# Mutating an antibody Fv against an EthD domain-containing protein

The binder covers a largely helical surface of an EthD domain-containing protein from leotiomyceta. Exposed valine, proline and methionine side chains lie among asparagines and charged residues, next to a glycine-containing stretch with accessible backbone.

Target sequence: MGKSQGLFSVTISAKRKPGMDEDAYHKYISETHAGHLKHLLVEKKIVDYTMDIENLFPNLPSINRSPYDAFVTIVFRNIEDYVSVKNDPHYMSVVNPDHGNFADGPSTMMSFGWFEKHVADGKLVEG

Starting antibody Fv: VH: EVQLQQSGAELVRPGALVKLSCKASGFTFTLYVMHWVKQRPEQGLELIGWIYLGNGVTIYDPKFQDKASITADTSSNTAYLQLSSLTSEDTAVYYCARNDFLALAYWGQGTTLTVSS VL: DIKMTQSPSSMSASLGESVTITCKASRDIFNELSWYQQKPWKSPKTLIYYADQLNDGVPSRFSGSGSGQDYSLTISSLESDDTATYYCLQLFTKYFTFGSGTKLELK

This is the structural model for those sequences.
């Protein structure tokens, strides 16, 4: 088992809906989708909600670039906090179906793991 | 272990009102959603609606909007389904089931309701 | 709302055969589909969640597949205990929708 700072995460690896413009996708997930979700996450005591929106620095050398358009991470202290987000009526009625407006269902992947910070805001995290 | 224990069979007359119960144990009641499902013989499974046990917010399938009332009592870890203006079409088995956001993972044993004149 | 088209409505098969039941959703449901087995006079039992994940205690001869709008349940090496009605359920929207069911009988 790896060292735990009492944090867990889920990461969603996603591709945009077939035919969706790349700039429209970036705008939609950052503004519209995040707008539907972020206040619920605060209410349920979620620690962090971040997006890694892909295809930046195309000239930086890389052996294998990811085929995904975005990686979305939700960080939480207790699995119950994450479960309470997923079971919330707002999530079930608004947030979950909204994925149909921007995401490709067949290519979506999820991973769960321990979340560790080692540098934060340019400073070492003292363990 | 998760358990959902439903109330016993009911025999009622048309036009009456009935309240069915589903007592939960083995999990944090207020973290989950409880579903109610109707099954008539040869008609398959139908969603009636569900309640978020954390705050009492309910969602009803439009077909049951004027028929069903779903409530819960967090002090007794019990969800309820009330059915009004009963007719022969309400004769069915009624299930409660807990949603785990991926499936209706746990089911009660079912309550048989018979509406007979 | 999402329409779930389940087929066939009934089927007969012999011990040891492999059978496939299908559910088609009217739109992409992001693998948020589960499969249930219901034996006469019993409550439904969860077989598969998230399209292809086998629930604990379910024999490995049951398997789920599919994505997008098209999903399947396959039962390999049929046993007499598999006589049941099978349902799919979409959980993508707030109005959860069951398929109409598939009654499986063994010859």
């Amino acid at each position: 088992m790896g060292k735990s700072q009492g944090l867990f995460s889920v990461t969603i690896s996603a591709k945009r809906k077939p035919g969706m413009d790349e700039d429209a996708y970036h705008k939609y997930i950052s503004e519209t989708h995040a707008g539907h979700l972020k206040h619920l996450l605060v209410e349920k005591k979620i620690v962090d909600y971040t997006m890694d929106i892909e295809n930046l620095f195309p000239n930086l050398p890389s052996i294998n670039r990811s085929p995904y358009d975005a990686f979305v991470t939700i960080v939480f202290r207790n699995i119950e906090d994450y479960v309470s987000v997923k079971n919330d009526p707002h999530y079930m009625s608004v947030v979950n179906p909204d994925h149909g407006n921007f995401a490709d269902g067949p290519s979506t992947m999820m991973s769960f793991g321990w979340f560790e910070k080692h540098v934060a805001d340019g400073k070492l995290v003292e363990g | 272990e998760v358990q959902l224990q439903q109330s016993g069979a009911e025999l009622v007359r048309p036009g009456a009102l009935v309240k069915l119960s589903c007592k939960a144990s083995g999990f944090t009641f207020t973290l989950y959603v409880m579903h109610w499902v109707k099954q008539r013989p040869e008609q398959g499974l139908e969603l009636i609606g569900w309640i978020y046990l954390g705050n009492g917010v309910t969602i009803y399938d439009p077909k049951f909007q004027d028929k069903a009332s779903i409530t819960a009592d967090t002090s007794s870890n019990t969800a309820y389904l009330q059915l009004s203006s009963l007719t022969s079409e309400d004769t069915a088995v009624y299930y409660c089931a807990r949603n785990d956001f991926l499936a209706l993972a746990y089911w009660g044993q079912g309550t048989t309701l018979t509406v007979s004149s | 709302d999402i329409k779930m088209t389940q087929s066939p409505s009934s089927m007969s098969a012999s011990l040891g055969e492999s059978v496939t039941i299908t559910c088609k959703a009217s739109r992409d449901i992001f693998n948020e589909l589960s499969w249930y087995q219901q034996k006469p006079w019993k409550s439904p039992k969860t077989l598969i969640y998230y399209a292809d994940q086998l629930n604990d205690g379910v024999p490995s001869r049951f398997s789920g597949s599919g994505s997008g709008q098209d999903y399947s349940l396959t039962i390999s090496s049929l046993e007499s205990d598999d006589t049941a009605t099978y349902y799919c359920l979409q959980l993508f929207t707030k109005y959860f929708t069951f398929g109409s069911g598939t009654k499986l009988e063994l010859k």

All structures and binding outcomes here are computed, not measured. Numbering runs sequentially along each chain and follows no antibody scheme. Residues marked heavy or light belong to the binder, and all others to the target. Each variant is made from, and compared with, the template, meaning the best design so far.

## 1. Heavy L31Y and Y52F

Heavy Leu31 touches target Glu80, Val83 and Ser84, and its backbone hydrogen-bonds to Asn87. Heavy Tyr52 hydrogen-bonds to Lys44 and rests against Asn87 and Pro89. What do these mutations do?

Prediction: The calculation disfavors them. Heavy Tyr31 keeps only Glu80, perhaps because its ring fits less snugly. Heavy Phe52 retains the packing but has no hydroxyl for Lys44.

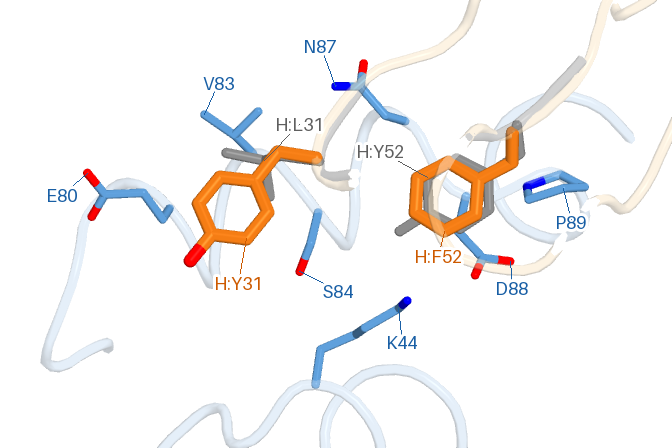
Heavy L31Y and Y52F near Lys44, Glu80 and Asn87, with old side chains gray, new ones orange and target residues blue. Only one of the repeated predictions is pictured each time, with dashes for its possible hydrogen bonds; the text counts only contacts that most of the models share.

## 2. Heavy F101L and L102F

In CDR-H3, heavy Phe101 lies against target Lys86, while heavy Leu102 makes no lasting contact. What happens when they trade side chains?

Prediction: Computed binding is improved, and this variant becomes the template. Heavy Leu101 contacts Tyr82, Val83 and Lys86, and heavy Phe102 reaches Met110. Light Arg27 gains a hydrogen bond to the Pro97 backbone, and light Glu32 a salt bridge with Lys86. Together, the mutations probably bury more nonpolar surface.

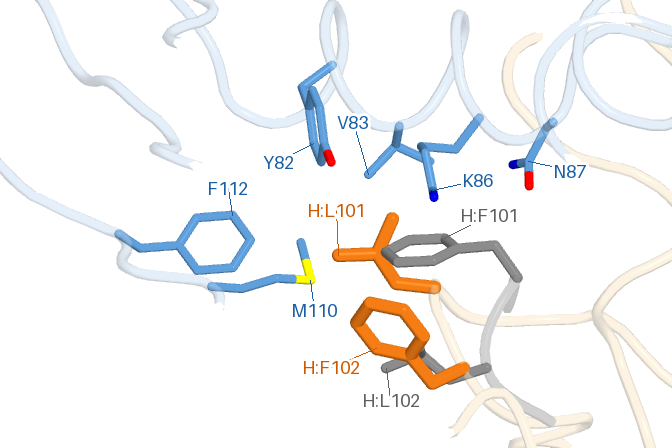
Heavy F101L and L102F with target Tyr82, Val83, Lys86 and Met110.

## 3. Light F30R and F92Y

Light Phe30 covers target His99, Gly100, Ala103, Asp104 and Gly105. Light Phe92 rests on Asn96 and Pro97, its backbone hydrogen-bonded to Asn96. How do more polar replacements fare?

Prediction: They are strongly disfavored by the calculation. Light Tyr92 adds a hydrogen bond to the Pro97 backbone, but light Arg30 touches only His99 and Gly105. Light Arg27 and Asp28 lose their hydrogen bonds, and the Lys86 salt bridge disappears. Arginine may seat CDR-L1 poorly.

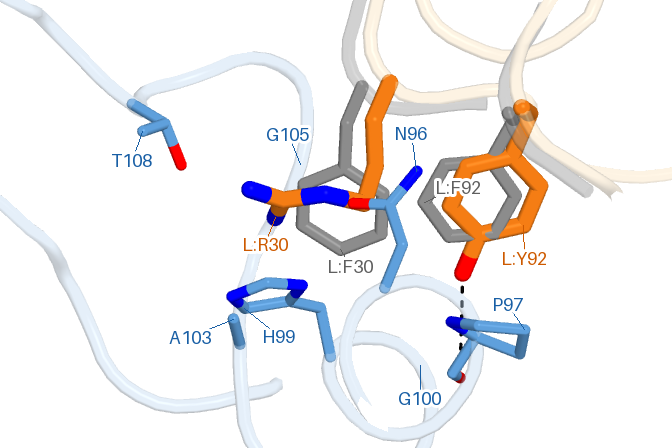
Light F30R and F92Y with target Asn96, Pro97, His99 and Gly105.

## 4. Heavy F102Y and light F30Y

Heavy Phe102 touches target Met110, and light Phe30 covers the patch from His99 to Gly105. What follows from adding a hydroxyl to each ring?

Prediction: Modelled binding is greatly reduced. The complex cannot be placed reliably, so no contacts explain the loss. Burying unpaired hydroxyls is one possible cost.

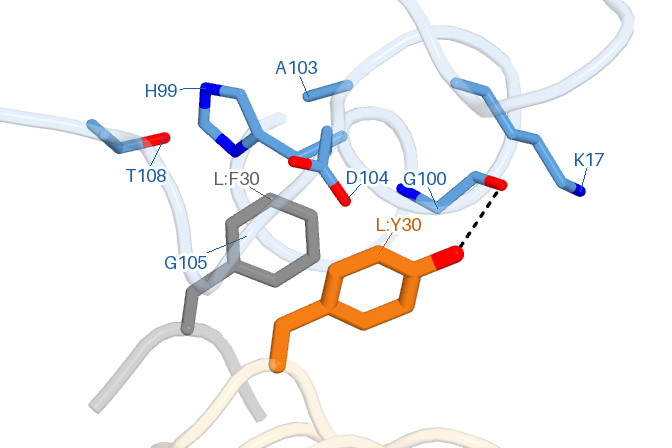
Light F30Y with target His99, Gly100, Ala103 and Gly105.

## 5. Heavy Y52F and light D28E

Heavy Tyr52 hydrogen-bonds to target Lys44, and light Asp28 to the Gly105 backbone. How do their close chemical relatives compare?

Prediction: The pair reduces predicted binding. Heavy Phe52 still meets Asn87 and Pro89, and light Glu28 touches Gly105, but both hydrogen bonds vanish. Light Arg27 also releases Pro97, and light Phe30 leaves Asp104. These losses may add up.

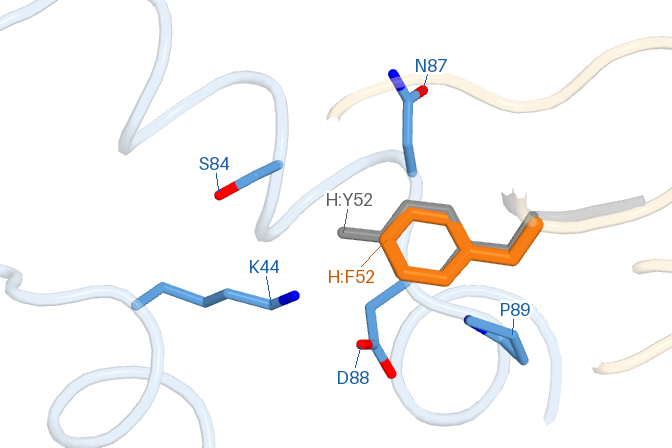
Heavy Y52F with target Lys44, Asn87 and Pro89.

## 6. Heavy Y52Q and light D28S

The same partners of target Lys44 and Gly105 now become smaller polar residues. What is the effect?

Prediction: Expected binding falls sharply. Heavy Gln52 hydrogen-bonds to Asp88 and touches Pro89, while light Ser28 has no stable contact. Some packing appears elsewhere, but heavy Leu31 and light Arg27 lose hydrogen bonds. A new polar contact apparently cannot make up for the missing ring and other losses.

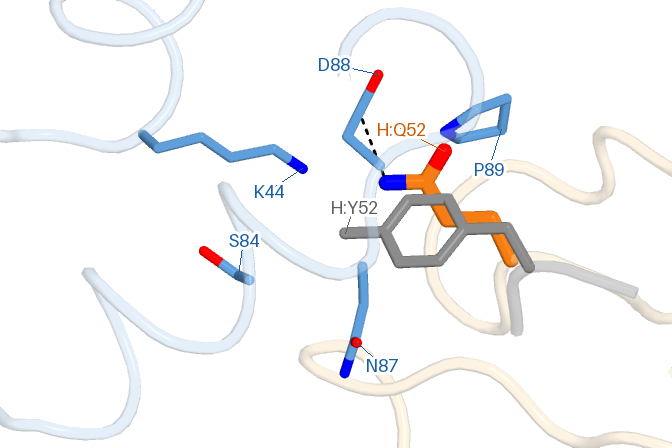
Heavy Y52Q with target Lys44, Asp88 and Pro89.

## 7. Heavy L101W and light D28E

Heavy Leu101 sits against target Tyr82, Val83 and Lys86, and light Asp28 hydrogen-bonds to Gly105. What does enlarging both do?

Prediction: The variant is disfavored by the calculation. Heavy Trp101 keeps Tyr82 and Val83 and reaches Ile79 and Phe112, but leaves Lys86, whose salt bridge also breaks. Light Glu28 only grazes Gly105 and Pro106. The extra bulk may shift the binder.

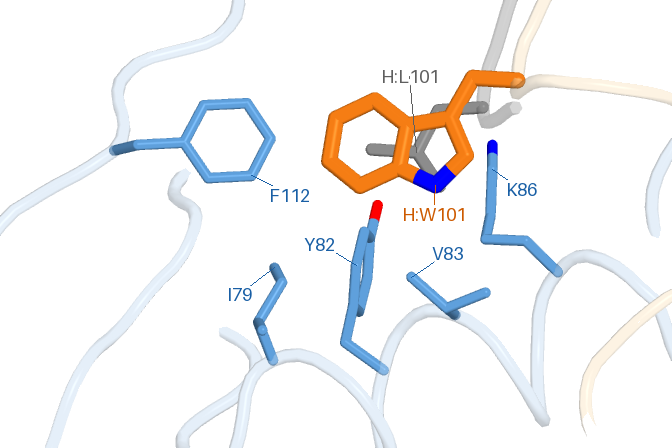
Heavy L101W with target Ile79, Tyr82, Val83 and Phe112.

## 8. Light D28P and F96L

Light Asp28 hydrogen-bonds to target Gly105, and light Phe96 rests on Met92. How does the calculation respond to proline and leucine?

Prediction: Computed binding is essentially unchanged, and the template stays. Light Pro28 makes no steady contact, and light Leu96 just brushes Met92. Heavy Tyr52 gains Asp88 but loses its Lys44 bond. The contacts do not explain this tolerance, though it suggests that neither the Gly105 nor the Lys44 bond is indispensable.

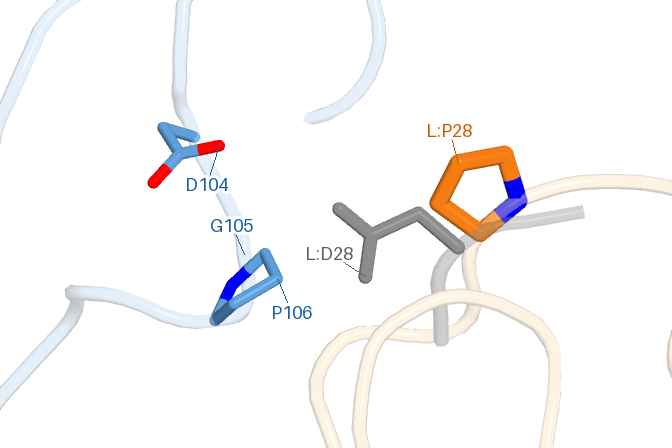
Light D28P with target Asp104, Gly105 and Pro106.

## 9. Heavy L31Y and light F30L

Heavy Leu31 touches target Glu80 and bonds to Asn87 through its backbone, while light Phe30 spans the His99 to Gly105 patch. What if one position gains a ring and the other loses one?

Prediction: The calculation strongly disfavors this pair. No dependable binding geometry emerges, so the cause is uncertain. Leucine may be too small to cover the patch.

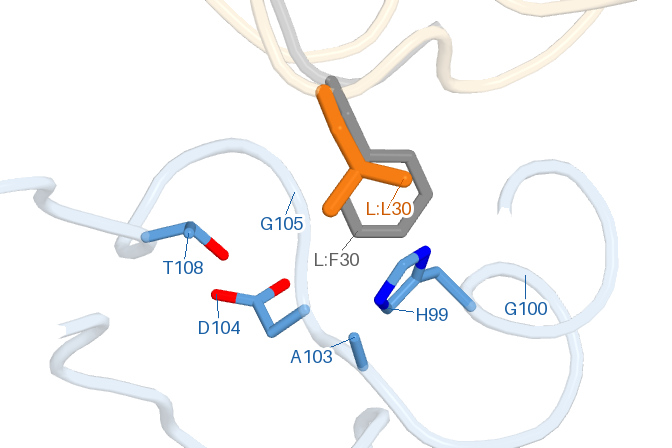
Light F30L with target His99, Ala103 and Gly105.

## 10. Heavy V33I and Y52K

Heavy Val33 touches target Asn87, while heavy Tyr52 engages Lys44, Asn87 and Pro89. How do isoleucine and lysine fare?

Prediction: Modelled binding is reduced. Heavy Ile33 keeps Asn87, but heavy Lys52 gives up the ring's contacts and brings positive charge near Lys44, a likely source of repulsion. Heavy Leu31 also loses its backbone bond.

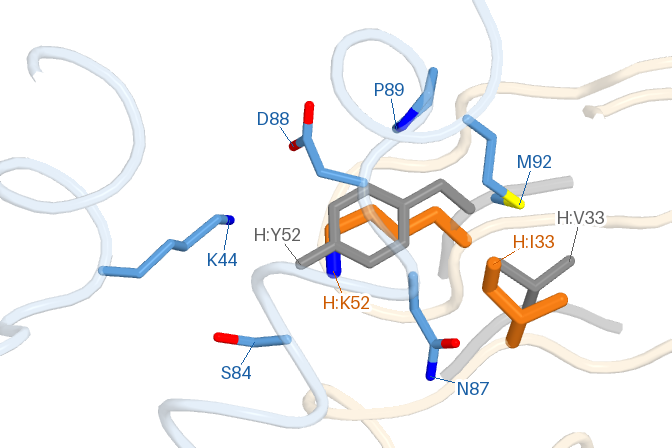
Heavy V33I and Y52K with target Lys44, Asn87 and Pro89.

## 11. Light F30M and F92Q

Light Phe30 covers the His99 to Gly105 patch, and light Phe92 lies on target Asn96 and Pro97. What happens with flexible chains in their place?

Prediction: The result is reduced predicted binding. Light Met30 keeps the patch except Asp104, while light Gln92 retains only the backbone bond to Asn96. Light Tyr50 replaces light Asp28 in bonding to Gly105. Lost aromatic packing plausibly contributes.

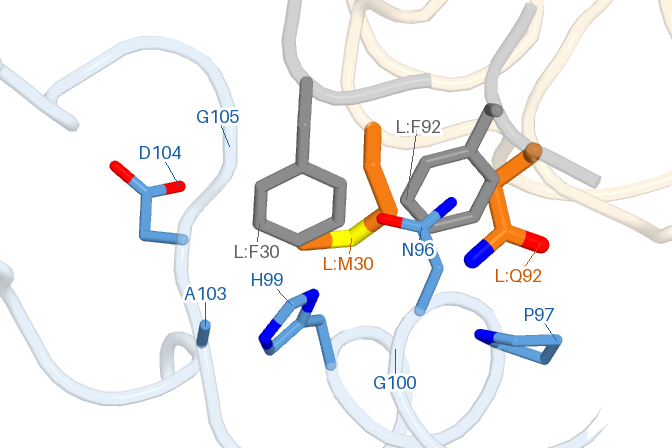
Light F30M and F92Q with target Asn96, Pro97, His99 and Asp104.

## 12. Light D52N and L91S

Light Asp52 has no steady target contact, and light Leu91 only skims Met92 and Asn96. What comes of mutating both?

Prediction: The calculation favors this variant, making it the template. Light Asn52 stays out of contact, and light Ser91 grazes Asn96. The Lys86 salt bridge and light Arg27's hydrogen bond disappear, so the contacts do not account for the gain.

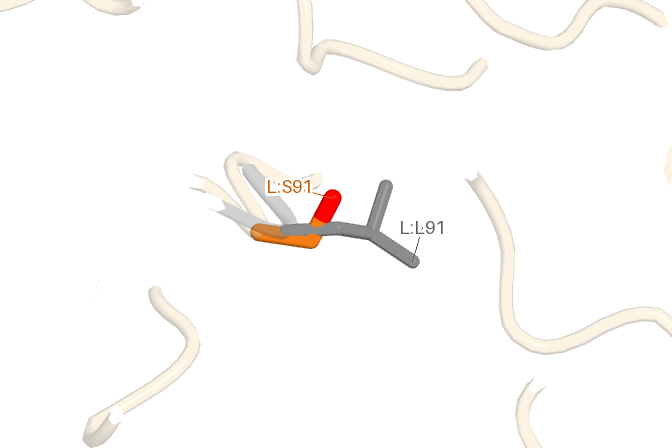
Light L91S, with no target residue close enough to draw.

## 13. Heavy V57F and light F30Y

Heavy Val57 touches target Pro89, and light Phe30 lies across the His99 to Gly105 patch. How do larger side chains compare?

Prediction: Expected binding is greatly reduced. Heavy Phe57 still meets only Pro89, while light Tyr30 loses His99 and Asp104. The hydroxyl may displace the ring, consistent with variant 4, although neither variant isolates it.

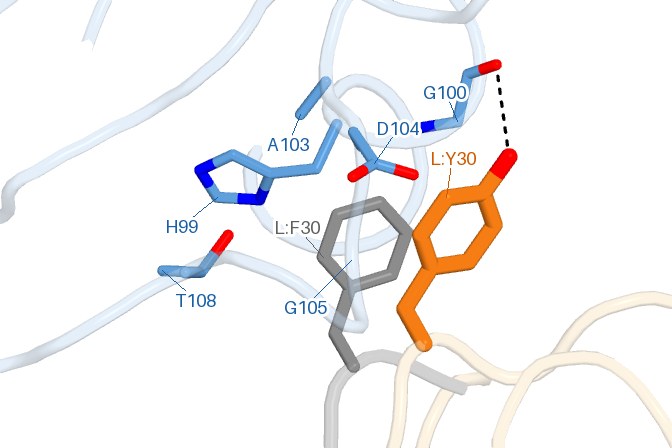
Light F30Y with target His99, Gly100, Asp104 and Gly105.

## 14. Heavy L31S and light S91L

Heavy Leu31 contacts target Glu80 and Asn87, while light Ser91 brushes Asn96. What does shrinking the first and restoring leucine at the second do?

Prediction: This combination is disfavored by the calculation. Heavy Ser31 merely skims Glu80, Val83 and Ser84, and light Leu91 grazes Met92 and Asn96. The Lys86 salt bridge returns. Weaker contact at heavy position 31, the reversal of light L91S, or both could be responsible.

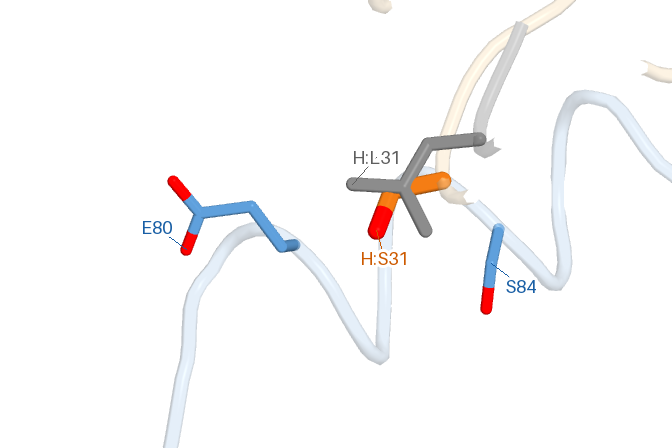
Heavy L31S with target Glu80 and Ser84.

## 15. Heavy W50M and L101D

Heavy Trp50 rests on target Pro89 and Met92, and heavy Leu101 on Tyr82, Val83 and Lys86. What follows from introducing methionine and aspartate?

Prediction: Computed binding drops steeply, with no trustworthy pose to inspect. Removing a broad ring and placing charge against nonpolar surface could both be costly, even with Lys86 nearby.

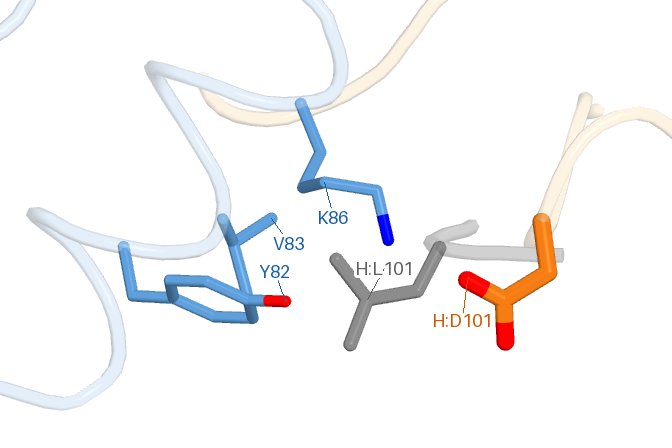
Heavy L101D with target Tyr82, Val83 and Lys86.

## 16. Heavy L53S and A105G

Neither heavy Leu53 nor heavy Ala105 touches the target consistently. What happens when both shrink?

Prediction: Modelled binding is improved, and the variant becomes the template. Neither new residue makes steady contact, but the backbone hydrogen bond to Asn87 passes from heavy Leu31 to heavy Val33. The loops may settle differently, though the contacts do not establish a cause.

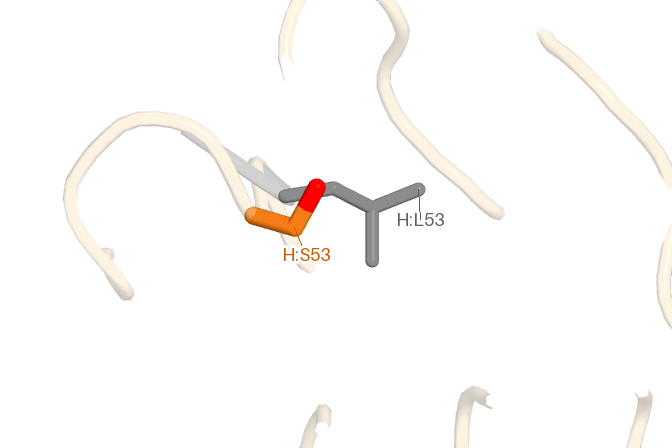
Heavy L53S, with no target residue near enough to show.

## 17. Heavy N55V and light F92N

Heavy Asn55 grazes target Asp88 and Pro89, and light Phe92 lies against Asn96 and Pro97. How do valine and asparagine fare?

Prediction: The calculation strongly disfavors them. Heavy Val55 scarcely reaches Pro89, and light Asn92 keeps only its backbone bond. Heavy-chain contacts with Glu80, Val83 and Asn87 also thin out. As in variant 11, losing the ring over Pro97 probably matters.

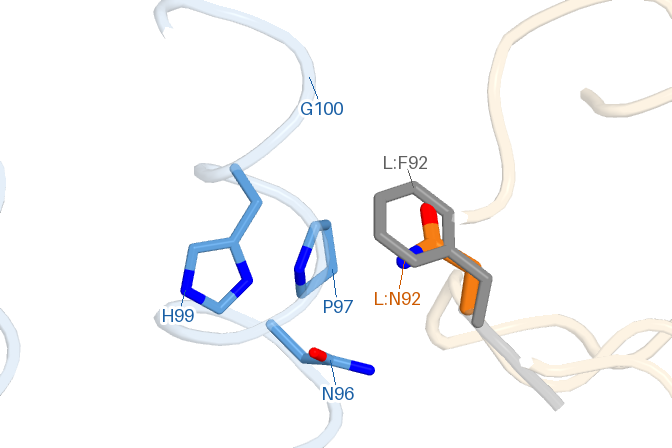
Light F92N with target Asn96 and Pro97.

## The resulting design

Variant 16 is the best overall, with predicted binding greatly improved over the start and a confidently modelled interface. It carries heavy L53S, F101L, L102F and A105G, plus light D52N and L91S.

Final sequence: VH: EVQLQQSGAELVRPGALVKLSCKASGFTFTLYVMHWVKQRPEQGLELIGWIYSGNGVTIYDPKFQDKASITADTSSNTAYLQLSSLTSEDTAVYYCARNDLFALGYWGQGTTLTVSS VL: DIKMTQSPSSMSASLGESVTITCKASRDIFNELSWYQQKPWKSPKTLIYYANQLNDGVPSRFSGSGSGQDYSLTISSLESDDTATYYCLQSFTKYFTFGSGTKLELK

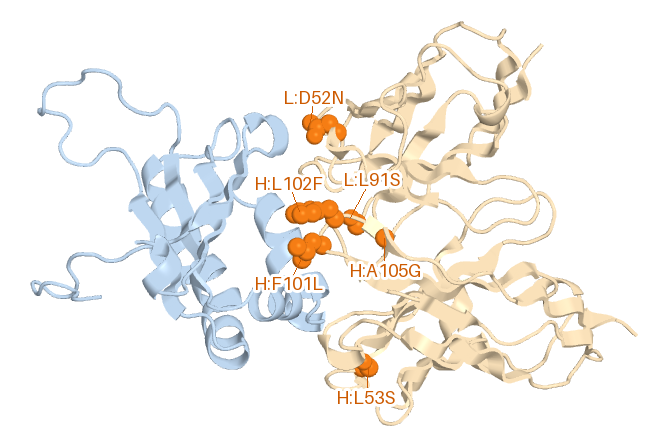
The whole final complex, with the target pale blue, the binder pale orange and side chains that differ from the start as orange spheres.

## What this target wants from a binder

The predictions favor closely fitted nonpolar packing, although paired mutations make each position's role an inference. On the light chain, they favor phenylalanine at position 30, over the target's His99 to Gly105 patch, and at position 92, over Asn96 and Pro97. Every variant replacing either is disfavored.

On the heavy chain, they favor Leu101 against target Tyr82, Val83 and Lys86, together with heavy Phe102 on Met110. Heavy Trp50 and Tyr52 supply rings around target Pro89, and heavy Leu31 meets Glu80. Hydrogen bonds complete the fit: heavy Val33 and Asn99 engage target Asn87, while light Glu32 and the light Phe92 backbone engage target Asn96. Smaller or uncharged residues at the margins are also favored, in the pairs tried.

The predictions argue against positive charge beside target Lys44, aspartate or tryptophan at heavy position 101, and even an added hydroxyl on light Phe30. A new hydrogen bond or salt bridge does not by itself signal improved predicted binding.